# Side-chain swaps in a minibinder against a bacterial DUF35 domain-containing protein

Target sequence: MSYNDLTPTPDADSKPFWEGCRNHELLFQKCAACGEIRWPPGILCPHCHSREVEMVRSGGKGTIYSYVIYHQPFHPEFADKVPYVVAIVELEEGPMLITNIVECPHESLACDMPVRVHWDDVSEECTLPKFRPV

Starting binder, 84 residues: QKKIKVKLTKGDSLEEIKNKLSEFIDDEEIKKKLVYMLVIGMQSPDFFNSLFSEEEFEEFLKQIKKNSKKSKNKGFIAEIDYPN

Predicted complex (target, then binder):
């Protein structure tokens, strides 16, 4: 399996996000009452509790909030992938995503480093928003 | 910006990971975000998490621990950079 079993299954609230990814669009909920752009999606705005929501397209630009480099595999099946990087990316619009940094030498990684979305078309049905240096 | 190295093992509980981070980090919101990132990244190098409430995340962690407690993995060092 090229993708682990721990990936969450899309639900009604996240379905537009995943459909957007397949079209290489990064879509987030925006509260129509207070303007907060949020991740993860939900029925209620976490700030003002409004049910009024619109979808907005992110420019796909952000910064590395934090990253981790794993130098040894946690599972033997990842032995050929080490060292690998997992990061929290903070988008200009506010949402934070846990994802990967690609096309970046690991010694060049830094917090606050500017990054932009890099679409990983894993299959015909699944596209992941990863990030790369600007 | 501060770089730290933290030894992680497959059997570490959520609380144990938080305690290890507490040696270096006082801010609870930063620790919470780092714990999510660390645990998720340990399970897969190619992962995107879209949908965990805190309750769903805790249940997810219980399943991982239940499935992994019989493993005799060596610890490994995670190299972390985070905001001040």
């Amino acid at each position: 399996m090229s993708y682990n079993d721990l990936t969450p299954t899309p639900d009604a609230d996240s379905k537009p996000f995943w459909e957007g990814c397949r079209n290489h669009e990064l879509l987030f909920q925006k509260c129509a009452a207070c303007g907060e752009i949020r991740w993860p999606p939900g029925i209620l705005c976490p700030h003002c509790h409004s049910r009024e929501v619109e979808m907005v397209r992110s420019g796909g630009k952000g910064t590395i909030y934090s990253y981790v480099i794993y130098h040894q595999p946690f599972h033997p099946e990842f032995a050929d992938k080490v060292p690998y990087v997992v990061a929290i990316v903070e988008l200009e619009e506010g949402p934070m995503l846990i994802t990967n940094i690609v096309e970046c030498p690991h010694e060049s990684l830094a917090c606050d480093m500017p990054v932009r979305v890099h679409w990983d078309d894993v299959s015909e049905e699944c596209t992941l928003p990863k990030f790369r240096p600007v | 910006q501060k770089k730290i190295k933290v030894k992680l093992t497959k059997g570490d509980s959520l609380e144990e990971i938080k305690n290890k981070l507490s040696e270096f980090i006082d801010d609870e919101e930063i620790k919470k975000k780092l714990v999510y990132m660390l645990v998720i990244g340990m399970q897969s190098p190619d992962f995107f998490n879209s949908l965990f409430s805190e309750e769903e995340f805790e249940e997810f962690l219980k399943q991982i621990k239940k499935n992994s407690k019989k493993s005799k993995n060596k610890g490994f060092i995670a190299e972390i950079d985070y905001p001040n």

The site spans target strands and their surrounding loops. The binder's second helix lies across a largely nonpolar surface that includes target Val68, Val86, Ile88 and Ile98, and the following loop reaches target Phe17, Trp18 and Trp39. The binder's second strand pairs with the target backbone at Tyr67 and Ile69.

Every structure and binding outcome here is predicted, not measured. Each trial is compared with the template, meaning the best design so far.

## Trial 1: Gly41→Ile/Asp81→Met/Pro83→Ile

Binder Gly41, in the second helix, makes a backbone hydrogen bond to target Tyr84. Binder Asp81 pairs with target Tyr67, and binder Pro83 rests on target Tyr65. The variant ranks far lower and cannot be placed reliably. Isoleucine may crowd the helix's approach, but the three effects cannot be separated.

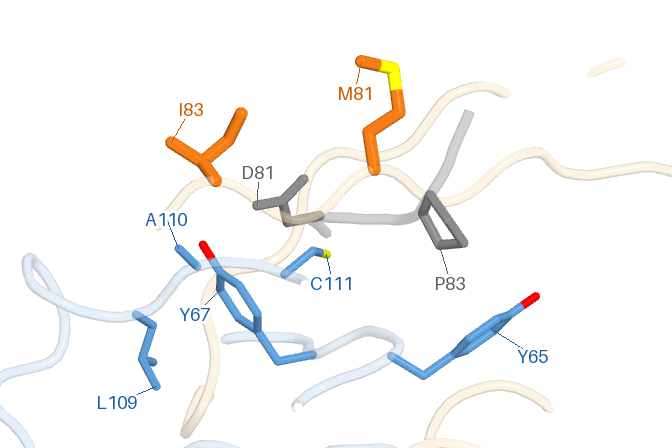
Asp81→Met and Pro83→Ile overlaid on the template's pose, with old side chains gray, new ones orange, and target residues including Tyr65, Tyr67 and Cys111 blue. The close-ups each come from a single predicted structure, whose polar contacts are dashed; the text follows the consensus of the predictions, so the two can differ.

## Trial 2: Met37→Val/Met42→Ile/Tyr82→Arg

In the binder's second helix, Met37 nestles among target residues 66–68 and 86–88, while Met42 meets target Tyr70 and Phe74. Binder Tyr82 only grazes the site. The calculation strongly disfavors the swaps and finds no dependable pose. Beta-branched residues may lack methionine's reach, and they generally suit helices less well.

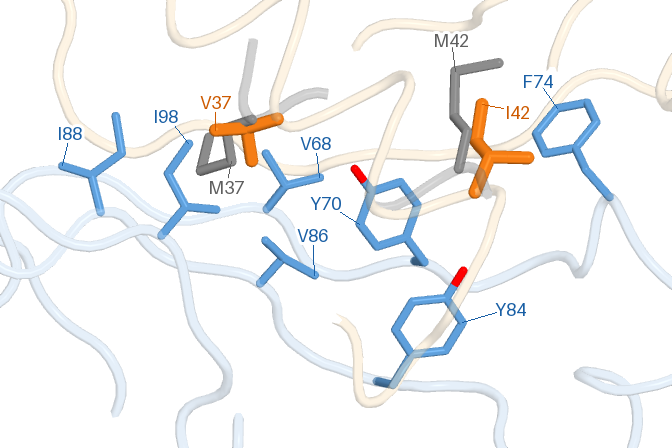
Met37→Val and Met42→Ile with target Val68, Tyr70, Phe74 and Ile88.

## Trial 3: Gln43→Val/Pro83→Trp

Binder Gln43, at the end of the second helix, touches target Leu6, and the loop residue Pro83 lies against target Tyr65. Predicted affinity decreases sharply. With the pose uncertain, contacts offer no explanation, though a weakened helix end or tryptophan's bulk could contribute.

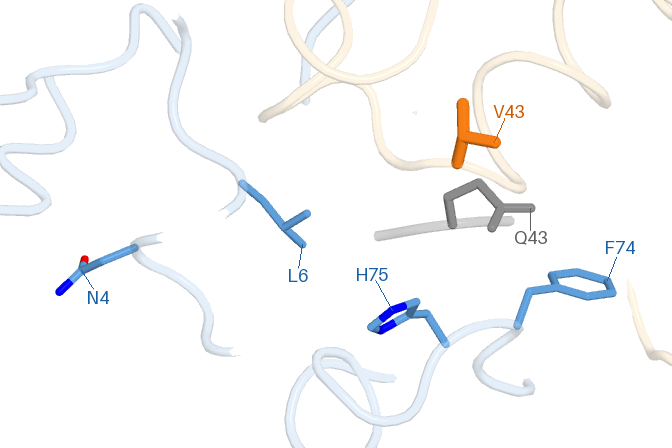
Gln43→Val near target Asn4, Leu6, Phe74 and His75.

## Trial 4: Asp81→Val

Binder Asp81, in the second strand, makes backbone hydrogen bonds to target Ser66 and Tyr67. Its side chain also bonds to that tyrosine and touches target Cys111. The variant ranks far higher and becomes the template.

Valine keeps the backbone bonds and still packs against target Tyr67, giving up the side-chain bond and the cysteine contact. Its preference for strands probably steadies the pairing, and it avoids the cost of partly burying a charge.

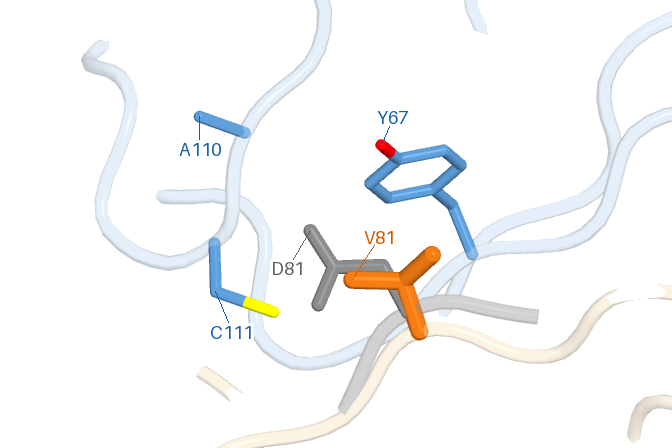
Asp81→Val beside target Tyr67, Ala110 and Cys111.

## Trial 5: Phe47→Thr/Phe76→Asn

Binder Phe47, in the loop after the second helix, contacts target Leu6. Binder Phe76, in the second strand, lies against target Tyr70, Gln72 and Phe74. The pair is favored by the calculation, and both swaps are carried forward.

Binder Thr47 lightly brushes target residues 98–100. Binder Asn76 leaves target Tyr70 but hydrogen-bonds to the backbone of target Pro73, and binder Phe48 gains target Leu128. A smaller residue at 47 may help the loop settle, although neither swap is tested alone.

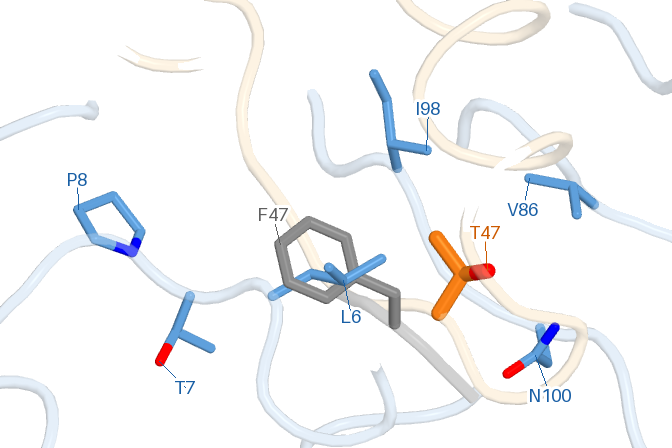
Phe47→Thr with target Leu6, Val86, Ile98 and Asn100.

## Trial 6: Thr9→Lys/Thr47→Phe/Phe60→Leu

Binder Thr9 sits in a loop without a lasting target contact, and Thr47 skims target residues 98–100. Binder Phe60, in the third helix, touches target Leu6. This combination ranks lower.

Binder Lys9 just reaches target Phe74, Phe47 grazes only target Ile98, and Leu60 holds no consistent contact. Either the restored ring or the lost packing could be responsible.

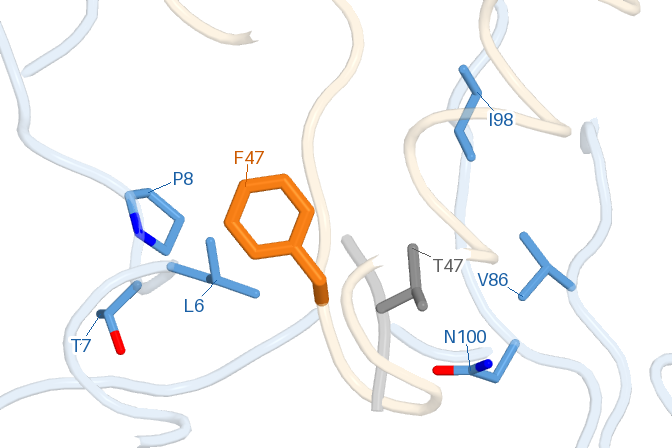
Thr47→Phe with target Leu6, Pro8, Ile98 and Asn100.

## Trial 7: Thr9→Lys/Thr47→Phe

The same two loop swaps now leave binder Phe60 in place. Of the two threonines, only Thr47 brushes the target. Predicted affinity decreases, so a loss does not require Leu60. Binder Lys9 again skims target Phe74, while Phe47 finds no stable partner. A large ring with little to pack against seems the likelier liability.

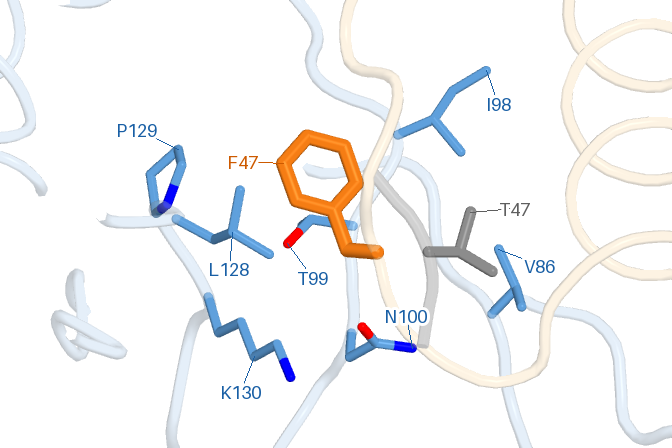
Thr47→Phe near target Ile98, Thr99, Asn100 and Leu128.

## Trial 8: Leu8→Met/Gly41→Ile/Ser50→Lys

Binder Leu8, in the first strand, contacts target Tyr70 and Phe74. The binder's Gly41 backbone bonds to target Tyr84, and its loop residue Ser50 bonds to target Trp39. The variant is heavily disfavored, with no trustworthy pose. Both variants containing Ile41 behave this way, suggesting little room there, though each carries other swaps.

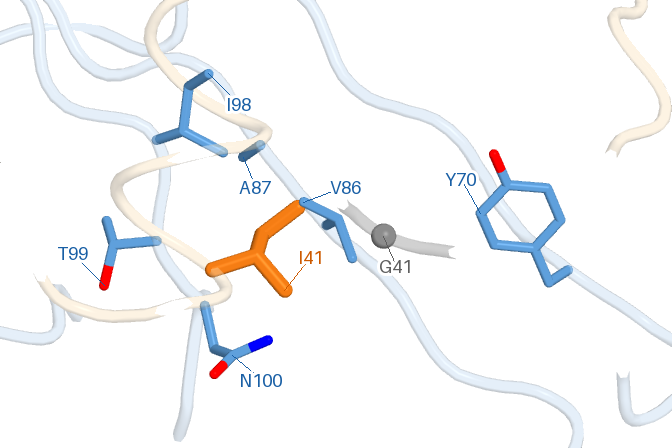
Gly41→Ile overlaid on the template's pose, with target Tyr70, Val86 and Ile98.

## Trial 9: Thr9→Lys/Asn76→Ile

Binder Thr9 has no regular partner, while Asn76 touches target Gln72 and Phe74 and bonds to the backbone between them. The ranking is essentially unchanged, and the template stays.

Binder Ile76 adds packing against target Tyr70 but loses the hydrogen bond, and binder Glu79 loses its backbone pairing with target Ile69. Gains and losses may roughly cancel.

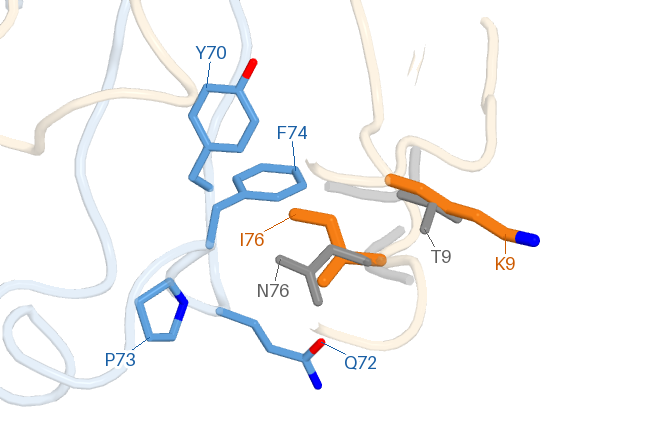
Asn76→Ile and Thr9→Lys with target Tyr70, Gln72, Pro73 and Phe74.

## Trial 10: Met37→Phe/Met42→Leu

Binder Met37 sits against the target strands around Val68 and Ile88, and binder Met42 contacts target Tyr70 and Phe74. Predicted affinity decreases greatly.

Both replacements keep those partners, and Phe37 adds target Ile98. Elsewhere, binder Leu8 loses target Phe74 and binder Ser50 loses its bond to target Trp39. A rigid ring may fit less well than flexible methionine, but Leu42 could share the blame.

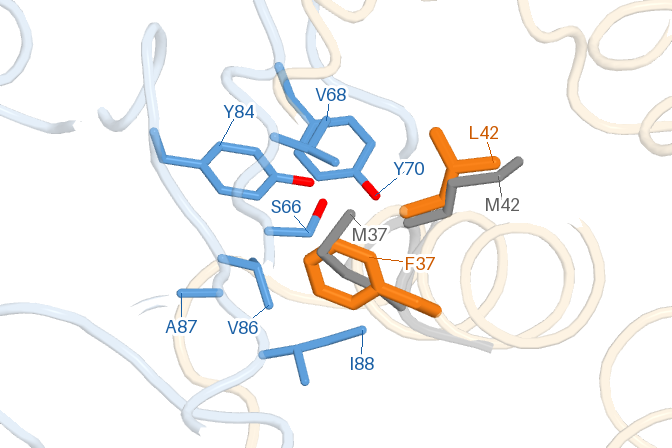
Met37→Phe and Met42→Leu with target Val68, Tyr70, Val86 and Ile88.

## Trial 11: Thr9→Lys/Phe60→Leu/Asn76→Ile

Binder Thr9 lies off the interface, Phe60 touches target Leu6, and Asn76 meets target residues 72–74. The variant ranks higher, and all three swaps enter the template.

Here binder Leu60 keeps target Leu6, Ile76 covers target Tyr70, Gln72 and Phe74, and Lys9 remains peripheral. Only Leu60 distinguishes this variant from trial 9, so it appears to help in this setting, although it did not rescue trial 6. Its own contacts do not explain the gain.

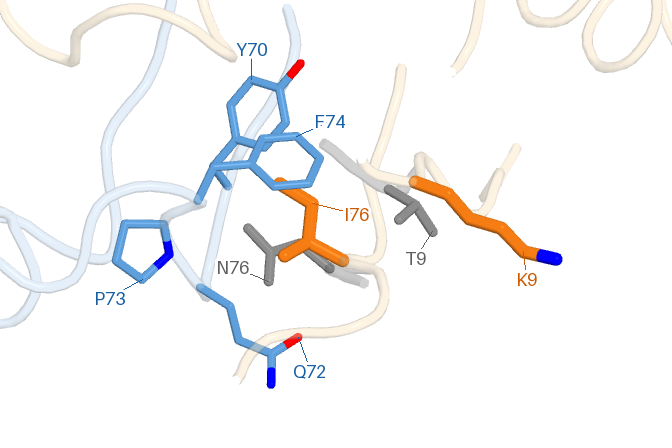
Asn76→Ile and Thr9→Lys beside target Tyr70, Gln72 and Phe74.

## Trial 12: Met37→Tyr

Binder Met37 packs among target residues 66–68, 86–88 and Ile98. This single swap is strongly disfavored by the calculation.

Tyrosine retains most of those contacts and hydrogen-bonds to target Ser66 and the Tyr67 backbone. However, binder Leu8, Phe48 and Phe52 each lose a partner. As in trial 10, a ring at 37 may disturb the wider fit, here outweighing the new bonds.

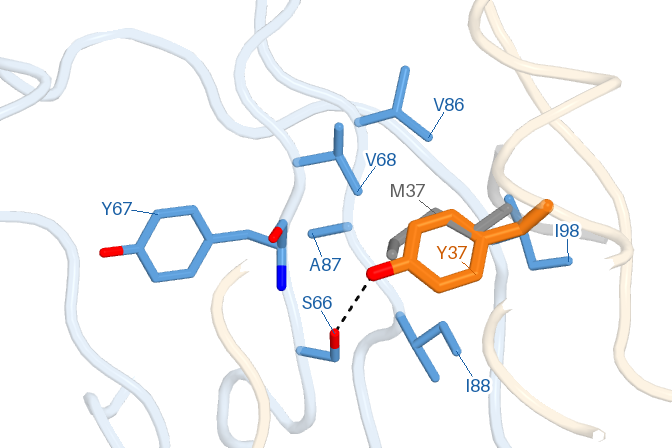
Met37→Tyr among target Ser66, Tyr67, Val68 and Ile88.

## Trial 13: Lys33→Ile/Asn49→Leu

Binder Lys33, in the second helix, lies along target Tyr65 and Met96. The binder's loop residue Asn49 pairs backbone to backbone with target Ile98. The result ranks far lower.

Binder Ile33 trades target Tyr65 for target Ile88 and Ile98, while Leu49 keeps the pairing. These contacts do not account for so large a drop. Branching in the helix or altered loop geometry might.

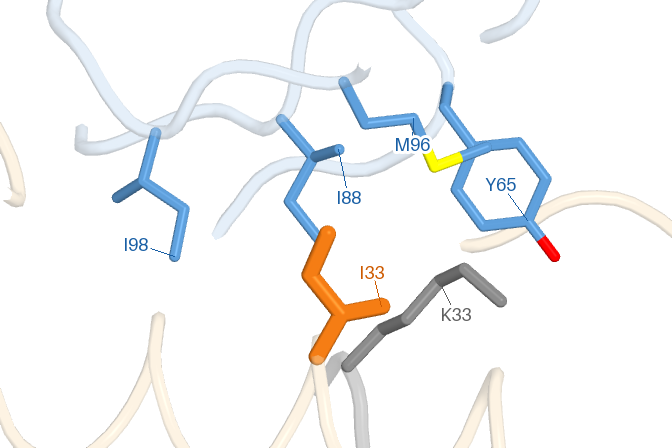
Lys33→Ile with target Tyr65, Ile88, Met96 and Ile98.

## Trial 14: Lys9→Phe/Lys33→Tyr

Binder Lys9 grazes target Phe74, and binder Lys33 contacts target Tyr65 and Met96. Predicted affinity holds about level, so neither swap is kept. Binder Phe9 stays marginal and Tyr33 retains target Met96, while binder Ile30 picks up target Tyr65, perhaps compensating. Neither lysine's charge seems essential.

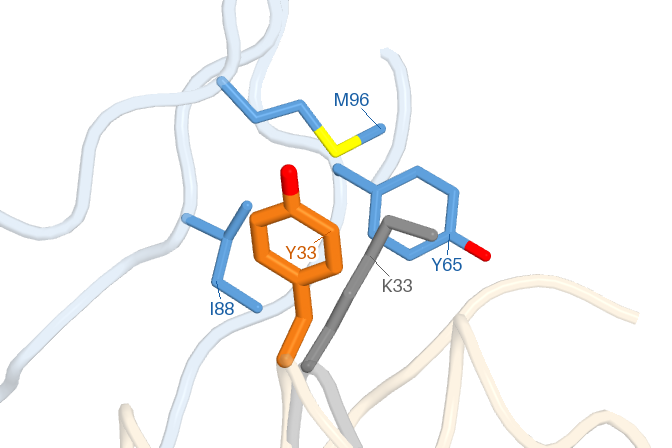
Lys33→Tyr near target Tyr65, Ile88 and Met96.

## Trial 15: Leu34→Met/Ile77→Phe/Glu79→Leu

Binder Leu34, in the second helix, and Ile77, in the second strand, make only glancing contacts. Binder Glu79 pairs with target Ile69 and hydrogen-bonds to target His71. The calculation disfavors this set by a wide margin.

The pose shifts: binder Phe77 and Leu79 both pair with target Tyr67, the histidine bond disappears, and binder Met34 meets target Ser66. A disturbed strand register is a plausible cause.

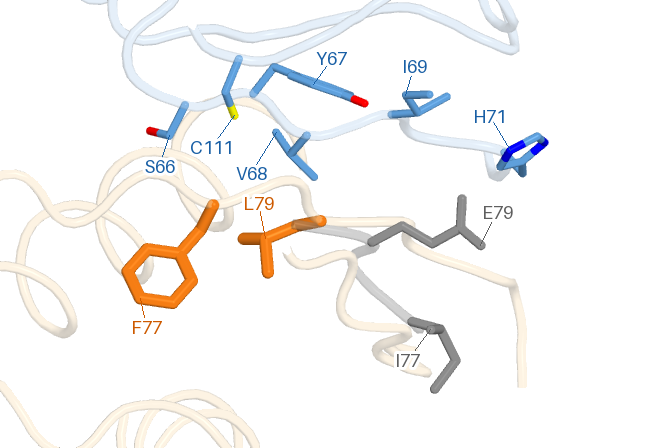
Glu79→Leu and Ile77→Phe with target Tyr67, Val68, Ile69 and His71.

## Trial 16: Ile77→Thr

Binder Ile77 only skims target Ile69, Tyr70 and Gln72. The swap ranks lower and is dropped. Threonine makes no persistent target contact. Because so little contact is lost, isoleucine may matter mainly by supporting the binder's own strand.

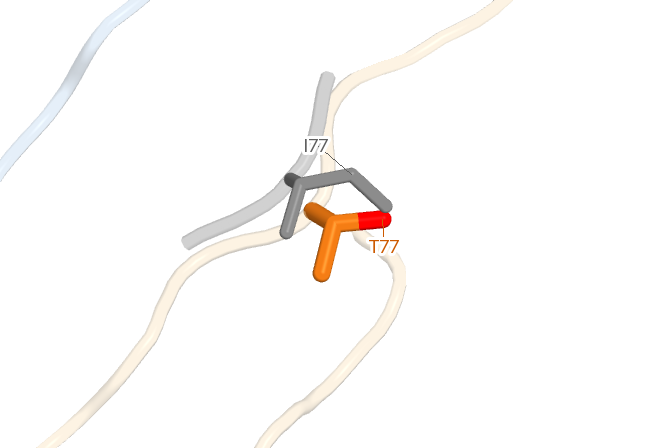
Ile77→Thr, with no target residue near enough to draw.

## The resulting design and what the target wants

The design from trial 11 is the best overall and ranks far higher than the start. It carries Thr9→Lys/Phe47→Thr/Phe60→Leu/Phe76→Ile/Asp81→Val.

Final sequence: QKKIKVKLKKGDSLEEIKNKLSEFIDDEEIKKKLVYMLVIGMQSPDTFNSLFSEEEFEELLKQIKKNSKKSKNKGIIAEIVYPN

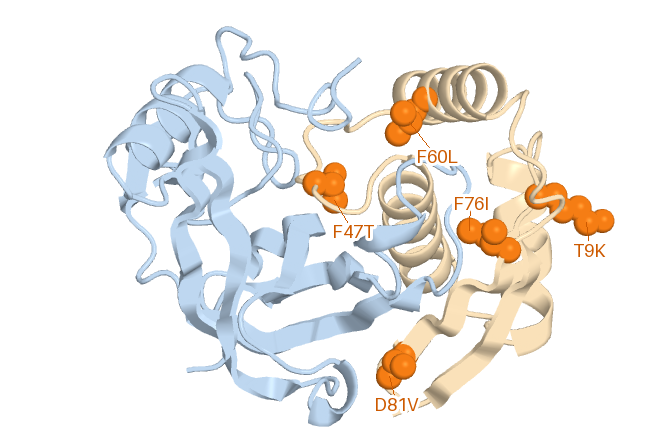
The final complex, with the target pale blue, the binder pale orange and side chains that differ from the start as orange spheres.

The predictions favor a binder strand paired with target Tyr67 and Ile69. The clearest preference is for nonpolar, strand-forming valine over aspartate at binder position 81. The favored strand also keeps Ile77, and Glu79 against target His71. Binder position 76 accepts isoleucine or asparagine.

On the binder's helix, they favor flexible Met37 against the target's nonpolar strands and, less certainly, tiny Gly41. In the following loop, small Thr47 is preferred, while Phe48, never varied, packs among target Phe17, Trp18 and Trp39. Binder Leu60 suits target Leu6 in the final combination.

The predictions argue against aromatic rings at binder position 37 and probably 47. On evidence from combined swaps alone, they also discourage bulk at 41 or 83, new beta-branched residues along the second helix, and changes that shift the strand pairing.